Nanobody variants against a Bifidobacterium PbsX family regulator

The target was a PbsX family transcriptional regulator from Bifidobacterium, or possibly one domain of it. The site comprised largely hydrophobic helical surfaces, neighbouring loops and the N-terminus.

Target sequence: MSIKSERVRKGLTQQQLADKVPSMTRGRIAAYETGAIDVGNMTLDMALRFLEAFGRKALARQVRAVLIESPEGSKENDAK

Starting nanobody: EVQLLESGGGEVQPGGSLRLSCAASGFTFRFYVDSWYRQAPGKQREWVSTIYLSGNTKYAESVKGRFTISRDNAKNTLYLQMSSLRAEDTAVYYCAKLAWTIEFLLFGPPTLYWGQGTLVTVKP

In silico complex, binder last:
């Protein structure tokens, strides 16, 4: 899986994807897709914005809660 | 290859203290959550404590005030400081890392890594 393969699967041009990600440009999308910018060096915030642009807002909220915010309650204490 | 190795288990008297360590090797993930779990004989594995990437911590009610989770990023090592130990704390203790690469964050699930466990026995 890659940014390009997910973008193409969603039927988006590079510009259309750039429009869905705050402060993103088509040129930076192209650079991620060619490897000129290493995806592995992306900030967590930018990665979450890409998730949202791909229509996965619920997942983005879950990841942010687990990695940055402390989940409330004791749901993790329930039997597995 | 990612490996987690717990150490610091042993026998201790009630009211005693132990410090567990979990050394990670081959682990290069930028995004992860570290936890301790324990499993007493004949019982289900139970969550003990979590330290989030932010540094925020949470504890199971049964260990609050007695256990402290911490992390030394320079040594790539997770700790559990246990004090005021009781017989009910007797268990095999496991560290766990829930980790993402950027690609897995974007396109796949996180990976859950477990250590092999270290036995803590609180004597009667």
């Amino acid at each position: 899986m890659s940014i390009k393969s997910e973008r193409v699967r969603k039927g988006l041009t590079q510009q259309q994807l750039a429009d869905k990600v705050p402060s993103m440009t088509r040129g930076r999308i192209a650079a991620y897709e060619t490897g000129a910018i290493d995806v592995g060096n992306m900030t967590l915030d930018m990665a979450l914005r890409f998730l949202e642009a791909f229509g996965r807002k619920a997942l983005a909220r879950q990841v942010r809660a687990v990695l940055i915010e402390s989940p409330e309650g004791s749901k993790e204490n329930d039997a597995k | 290859e990612v490996q987690l190795l717990e150490s610091g288990g042993g026998e201790v008297q009630p009211g005693g203290s132990l410090r567990l360590s979990c050394a990670a090797s081959g682990f290069t993930f930028r995004f992860y959550v570290d936890s301790w779990y324990r499993q007493a004989p004949g019982k289900q594995r139970e969550w003990v404590s979590t330290i989030y990437l932010s540094g925020n911590t949470k504890y199971a009610e049964s260990v609050k005030g007695r256990f402290t989770i911490s992390r030394d990023n320079a040594k790539n090592t997770l700790y559990l400081q246990m004090s005021s130990l009781r017989a009910e704390d007797t268990a095999v203790y496991y560290c766990a890392k829930l980790a993402w690469t950027i690609e897995f964050l974007l396109f796949g699930p996180p990976t859950l890594y477990w250590g092999q466990g270290t036995l803590v026995t609180v004597k009667p």

Residues are numbered sequentially along each chain, not by an antibody scheme. All structures and outcomes were computed predictions, not measurements. Each round made substitutions in the incumbent, the best design so far, and was judged against it.

1. F31T in CDR1 with L106D in CDR3 gave what was predicted to be a worse binder. Both removed hydrophobic side chains, but neither this variant nor the start could be placed reliably on the target, so no contact explained the result.

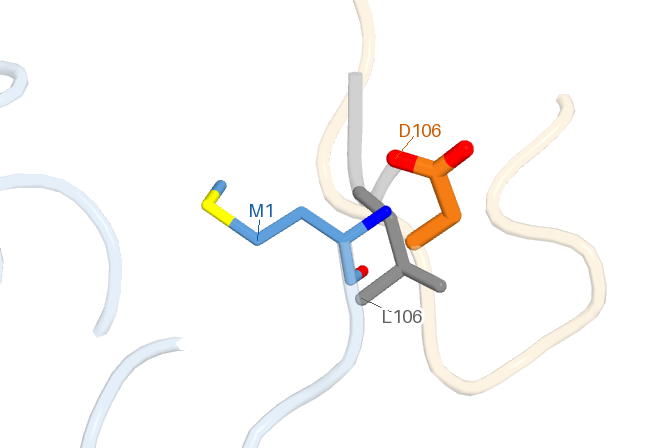
L106D near target Met1, with the old binder overlaid on the new pose, the old side chain gray, the new one orange and the target blue. Throughout, dashed lines are the polar contacts of just the one model drawn; the text goes by what most predictions agree on, which may be fewer bonds.

2. With R30S, K58N, E103I and L105I, spread across all three CDRs, engagement was expected to be preserved. Removing three charges left the pose unresolved, and the start remained the incumbent.

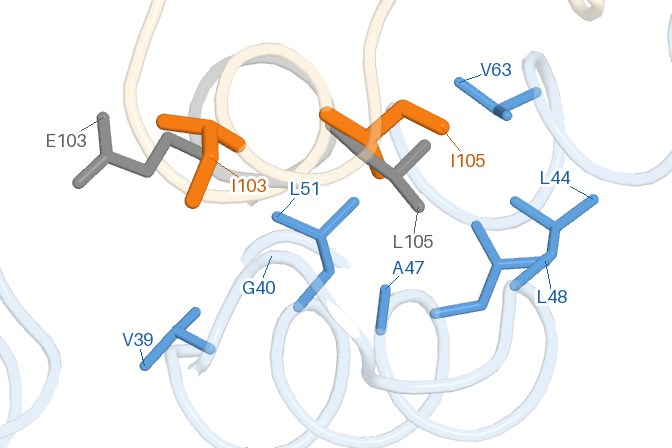
L105I and E103I with target Val39, Leu44, Ala47, Leu51 and Val63.

3. For Y52L in CDR2, the predicted call was little change in binding. An aliphatic side chain in place of the ring produced no dependable pose and was not kept.

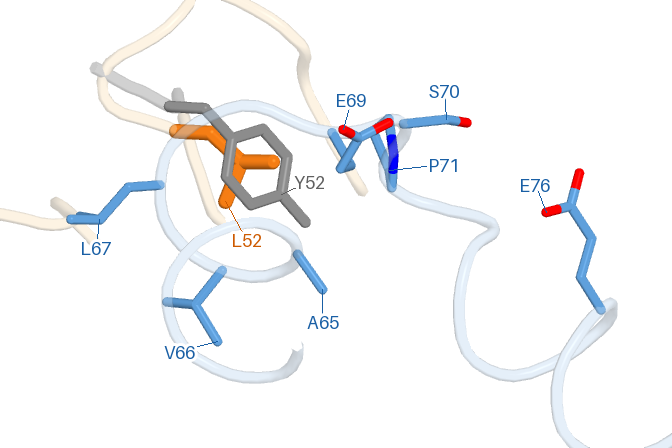
Y52L with target Val66, Leu67, Glu69 and Ser70.

4. R30H, F31D, K58L and L105F weakened modelled binding. The set made the binder more negative, but with its placement uncertain, no cause could be assigned.

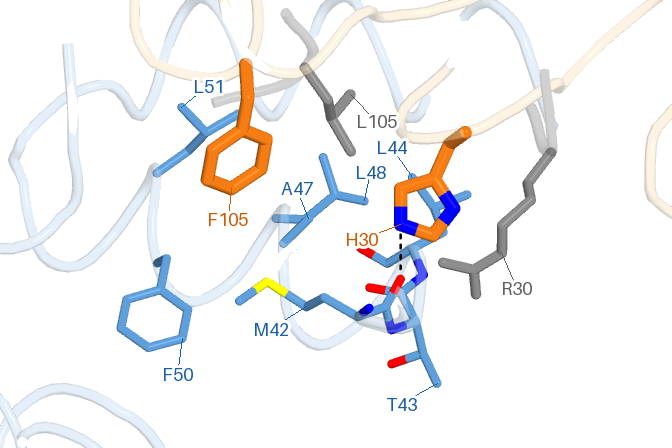
L105F and R30H with target Met42, Leu44, Ala47 and Phe50.

5. R30S, Y52F, N56Q and L106F probably made a worse binder, by prediction. Apart from the loss of arginine, the changes were fairly conservative, and the binding mode stayed undefined.

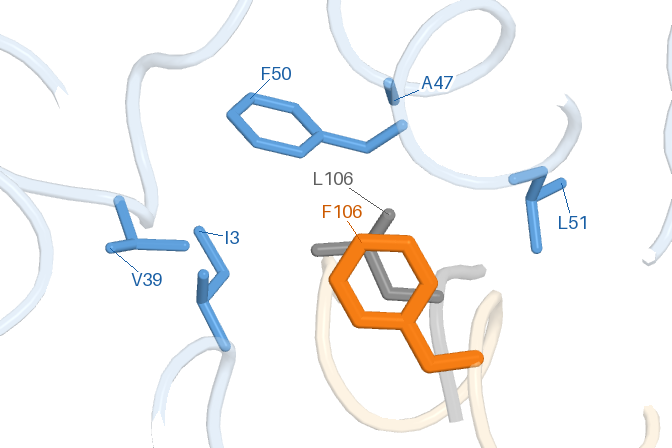
L106F with target Ile3, Val39, Ala47, Phe50 and Leu51.

6. When the binder took on R30Y, F31L, Y52W and F107Y, its computed engagement was impaired. Redistributing aromatic bulk among the loops yielded no trustworthy contacts to interpret.

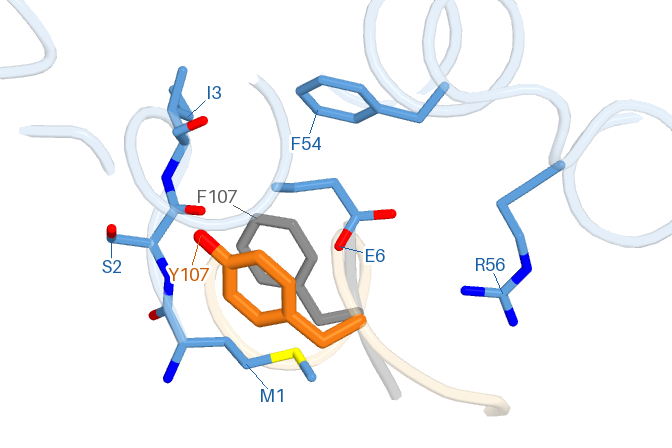
F107Y with target Met1, Ser2, Ile3 and Glu6.

7. The prediction for F31T with F107Y was reduced binding. The pose was again uncertain. Every variant replacing binder Phe31 had fared worse, although none changed it alone.

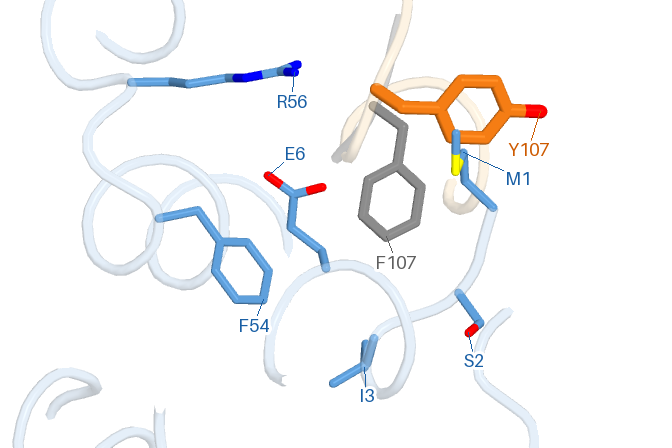
F107Y with target Ile3, Glu6, Phe54 and Arg56.

8. V33W in CDR1 left predicted binding about as it was. The indole rested against target Val66, but this hydrophobic contact brought no clear advantage, and valine stayed.

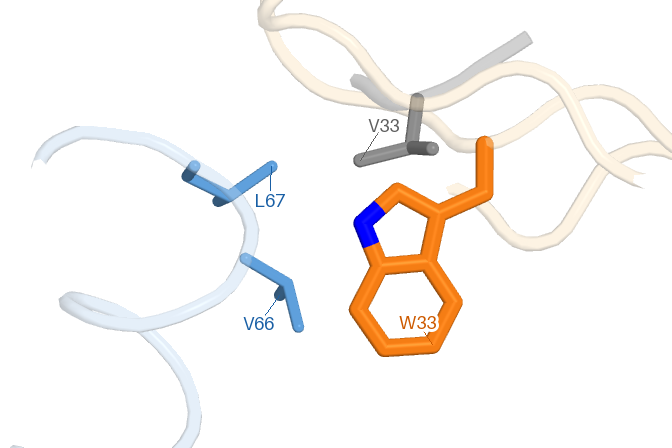
V33W with target Val66 and Leu67.

9. R30Y with L105W was computed to be a poorer binder. Both introduced large rings, but without a credible pose, crowding could only be a guess. The start was still the incumbent.

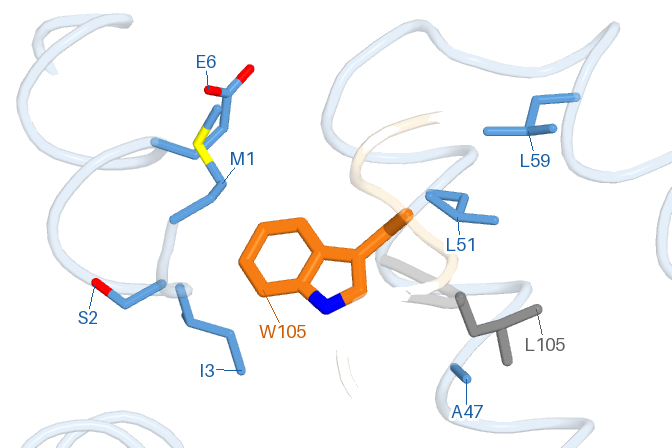
L105W with target Ile3, Ala47, Leu51 and Leu59.

10. With Y52N and K58Q in CDR2, engagement was expected to be enhanced. In a now defined pose, binder Asn52 lay against target Leu67 and hydrogen-bonded to the Glu69 backbone, while binder Gln58 met target Pro71 and Lys80. A short amide plausibly suited this exposed backbone, offering a bond that leucine in round 3 could not. Both substitutions entered the new incumbent.

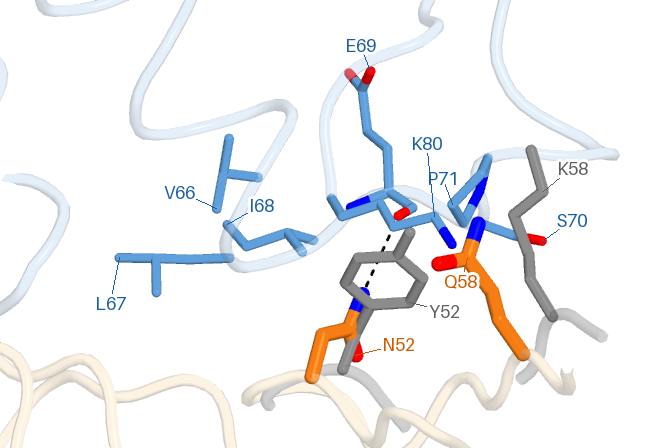
Y52N and K58Q with target Leu67, Glu69, Pro71 and Lys80.

11. For F29S, R30G, Q58K and P109Q, the predicted call was weaker binding. Binder Arg30 had hydrogen-bonded to the backbone of target Gly40 and Met42 and leaned on Asn41, and glycine kept none of this. Binder Lys58 retained target Pro71 but not Lys80, while positions 29 and 109 made no lasting contact before or after. Losing the arginine seemed the likeliest cause.

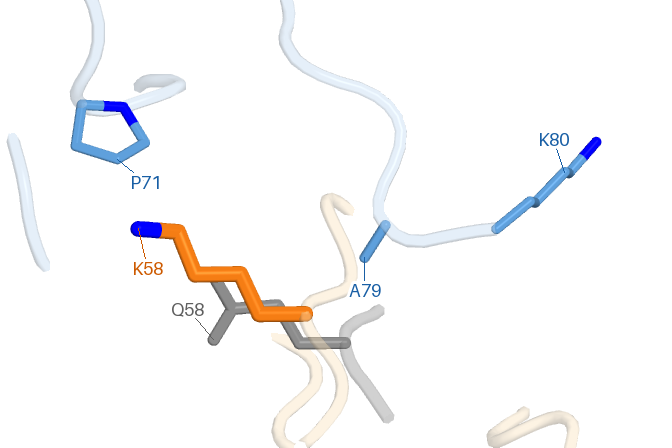
Q58K with target Pro71, Ala79 and Lys80.

12. L105I in CDR3 greatly strengthened modelled binding and was carried forward. Leucine had touched target Ala47, Leu51 and Val63, whereas isoleucine kept only Val63. Target Leu67 also lost its packing with binder Leu53 and its backbone bond with Ser54, and binder Leu106 left target Leu51. These losses did not explain the gain, though the β-branched side chain may have shaped the loop better. Context apparently mattered, since the same substitution belonged to the neutral set of round 2.

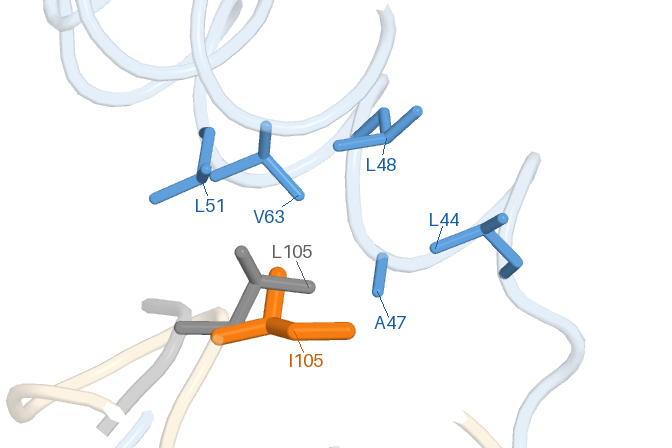
L105I with target Leu44, Ala47, Leu48, Leu51 and Val63.

13. F29S, S54N, Q58K and F104Q gave a better predicted binder, which became the incumbent. Binder Asn54, like serine before it, touched target Ile68 and bonded to its backbone. Position 58 let go of target Pro71, and positions 29 and 104 stayed clear of the target as they turned polar. Elsewhere, binder Ile105 gained target Ala47, while binder Asn56 lost its bond to the target Ile68 backbone. No single substitution could take the credit.

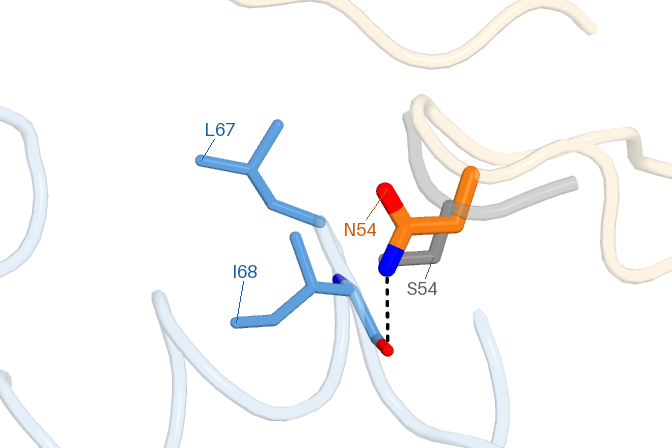
S54N with target Leu67 and Ile68.

14. When the binder took on K58Q alone, its expected engagement was preserved. Glutamine regained target Pro71, while target Ile68 picked up packing from binder Leu53 and a hydrogen bond from Asn56. The incumbent kept lysine. This indifference suggested that Y52N had driven round 10, although the background differed.

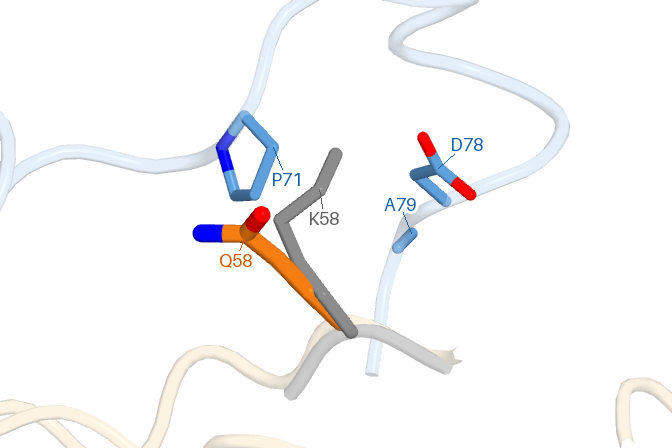
K58Q with target Pro71, Asp78 and Ala79.

15. The prediction for L53K, N56S, K58T and E103D was sharply reduced binding. Binder Lys53 touched target Leu67 but lacked leucine's backbone-to-backbone bond with it, and binder Val33 and Asn52 lost Leu67 altogether. Position 56 gave up target Ser70, and position 58 remained out of contact. Binder Asp103 only grazed target Val39, where glutamate had sat near the like charge of Asp38. Disruption around Leu67 probably outweighed any electrostatic relief.

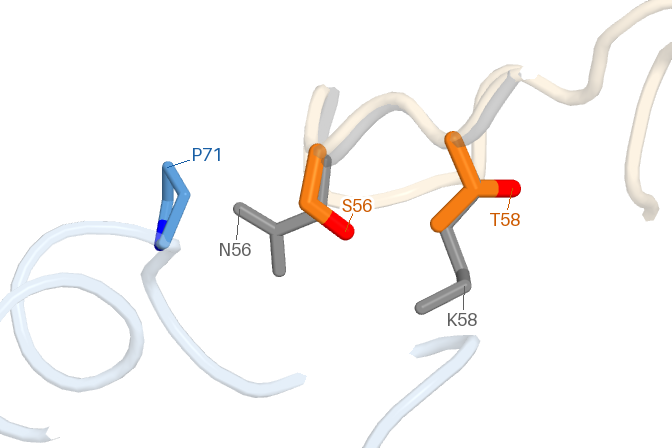
N56S and K58T with target Pro71, the old binder overlaid on the new pose.

16. V33A, D34M, W100F and E103P weakened computed binding. Binder Ala33 barely reached target Val66 and Leu67, which valine had covered, and position 34 made no stable contact either way. Binder Phe100 added target Val63 and Val66 to tryptophan's Leu67 contact, and Pro103 exchanged the nearby charge for contact with target Gly40. Target Ile68 regained its bond with binder Asn56 but lost packing with Asn54, and binder Ile102 left target Val39. The lost packing may have cost more than the additions repaid.

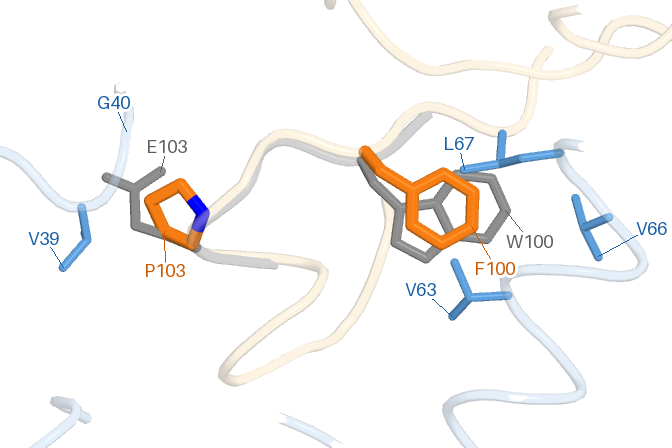
W100F and E103P with target Val39, Gly40, Val63, Val66 and Leu67.

17. N52Y with N56R was predicted to be a far worse binder. Binder Asn52 had touched target Leu67 and Ile68 and bonded to the Glu69 backbone, whereas tyrosine reached only Val66. Arginine kept position 56 against target Ser70. Target Leu67 lost binder Val33 and its backbone bond with Leu53, and binder Asn54 no longer nestled against target Ile68. The bulky ring plausibly displaced CDR2, though the arginine could have contributed.

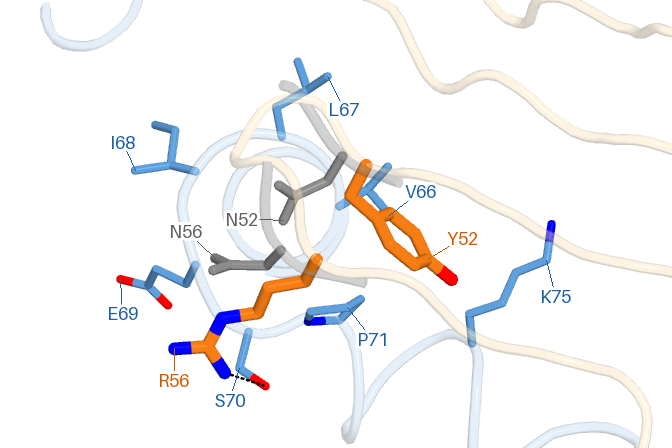
N52Y and N56R with target Val66, Leu67, Ile68, Glu69 and Ser70.

18. With L53W and N56H, engagement was expected to be impaired. Binder Trp53 kept the backbone bond and added packing against target Leu44 and Leu67. Binder His56 spread from target Ser70 to Glu69 and Pro71 and bonded to the Ile68 backbone. Binder Asn54, Lys58 and Ile105 gained contacts too, so the contacts did not account for the decline.

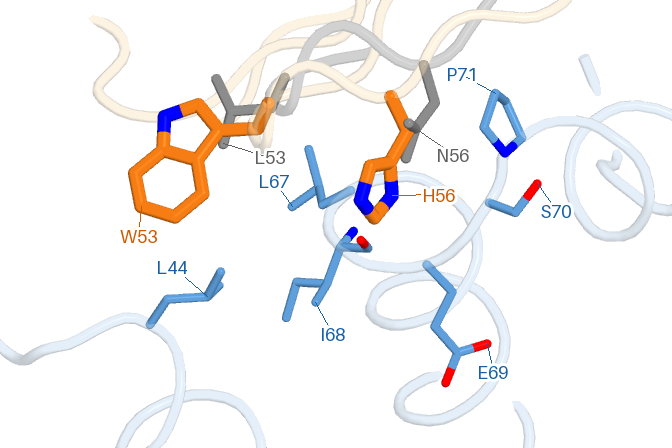
N56H and L53W with target Leu44, Leu67, Ile68, Ser70 and Pro71.

The best design was the incumbent from round 13, which carried F29S, Y52N, S54N, F104Q and L105I. It ranked far above the start, with a confidently predicted interface.

Final nanobody: EVQLLESGGGEVQPGGSLRLSCAASGFTSRFYVDSWYRQAPGKQREWVSTINLNGNTKYAESVKGRFTISRDNAKNTLYLQMSSLRAEDTAVYYCAKLAWTIEQILFGPPTLYWGQGTLVTVKP

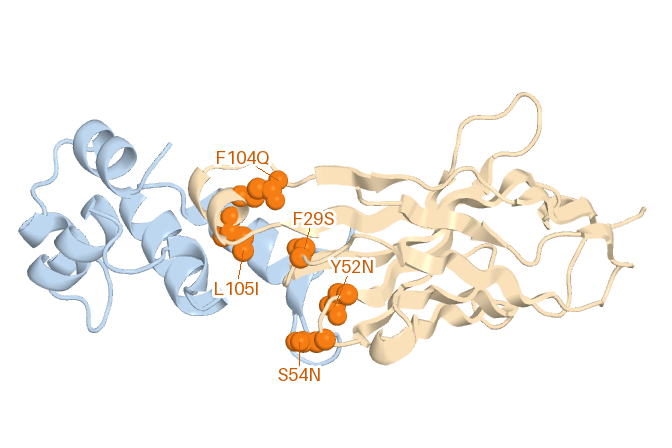
The final complex, with the target pale blue, the binder pale orange and side chains differing from the start as orange spheres.

The predictions favored a binder that surrounded target Leu67 with hydrophobic side chains, here Phe31, Val33 and Trp100, and hydrogen-bonded to the backbone nearby. Compact amides at binder positions 52 and 54 reached target Glu69 and Ile68, while the main chain of binder Leu53 paired with Leu67. The long donor side chain of binder Arg30 held the target backbone at Gly40 and Met42.

In CDR3, they favored aliphatic side chains around target Ala47, supplied by Ile102, Leu106 and Ile105, the last being the only gain traced to a lone substitution. The ring of binder Phe107 covered the target's N-terminus. Binder positions 29 and 104 tolerated polar residues, and 58 accepted lysine or glutamine.

They disfavored extra bulk at binder positions 52, 53 and 56, lysine at 53, and trimming Arg30, Phe31 or Val33, although these warnings all came from combined substitutions. Added contacts alone were a poor guide to predicted affinity.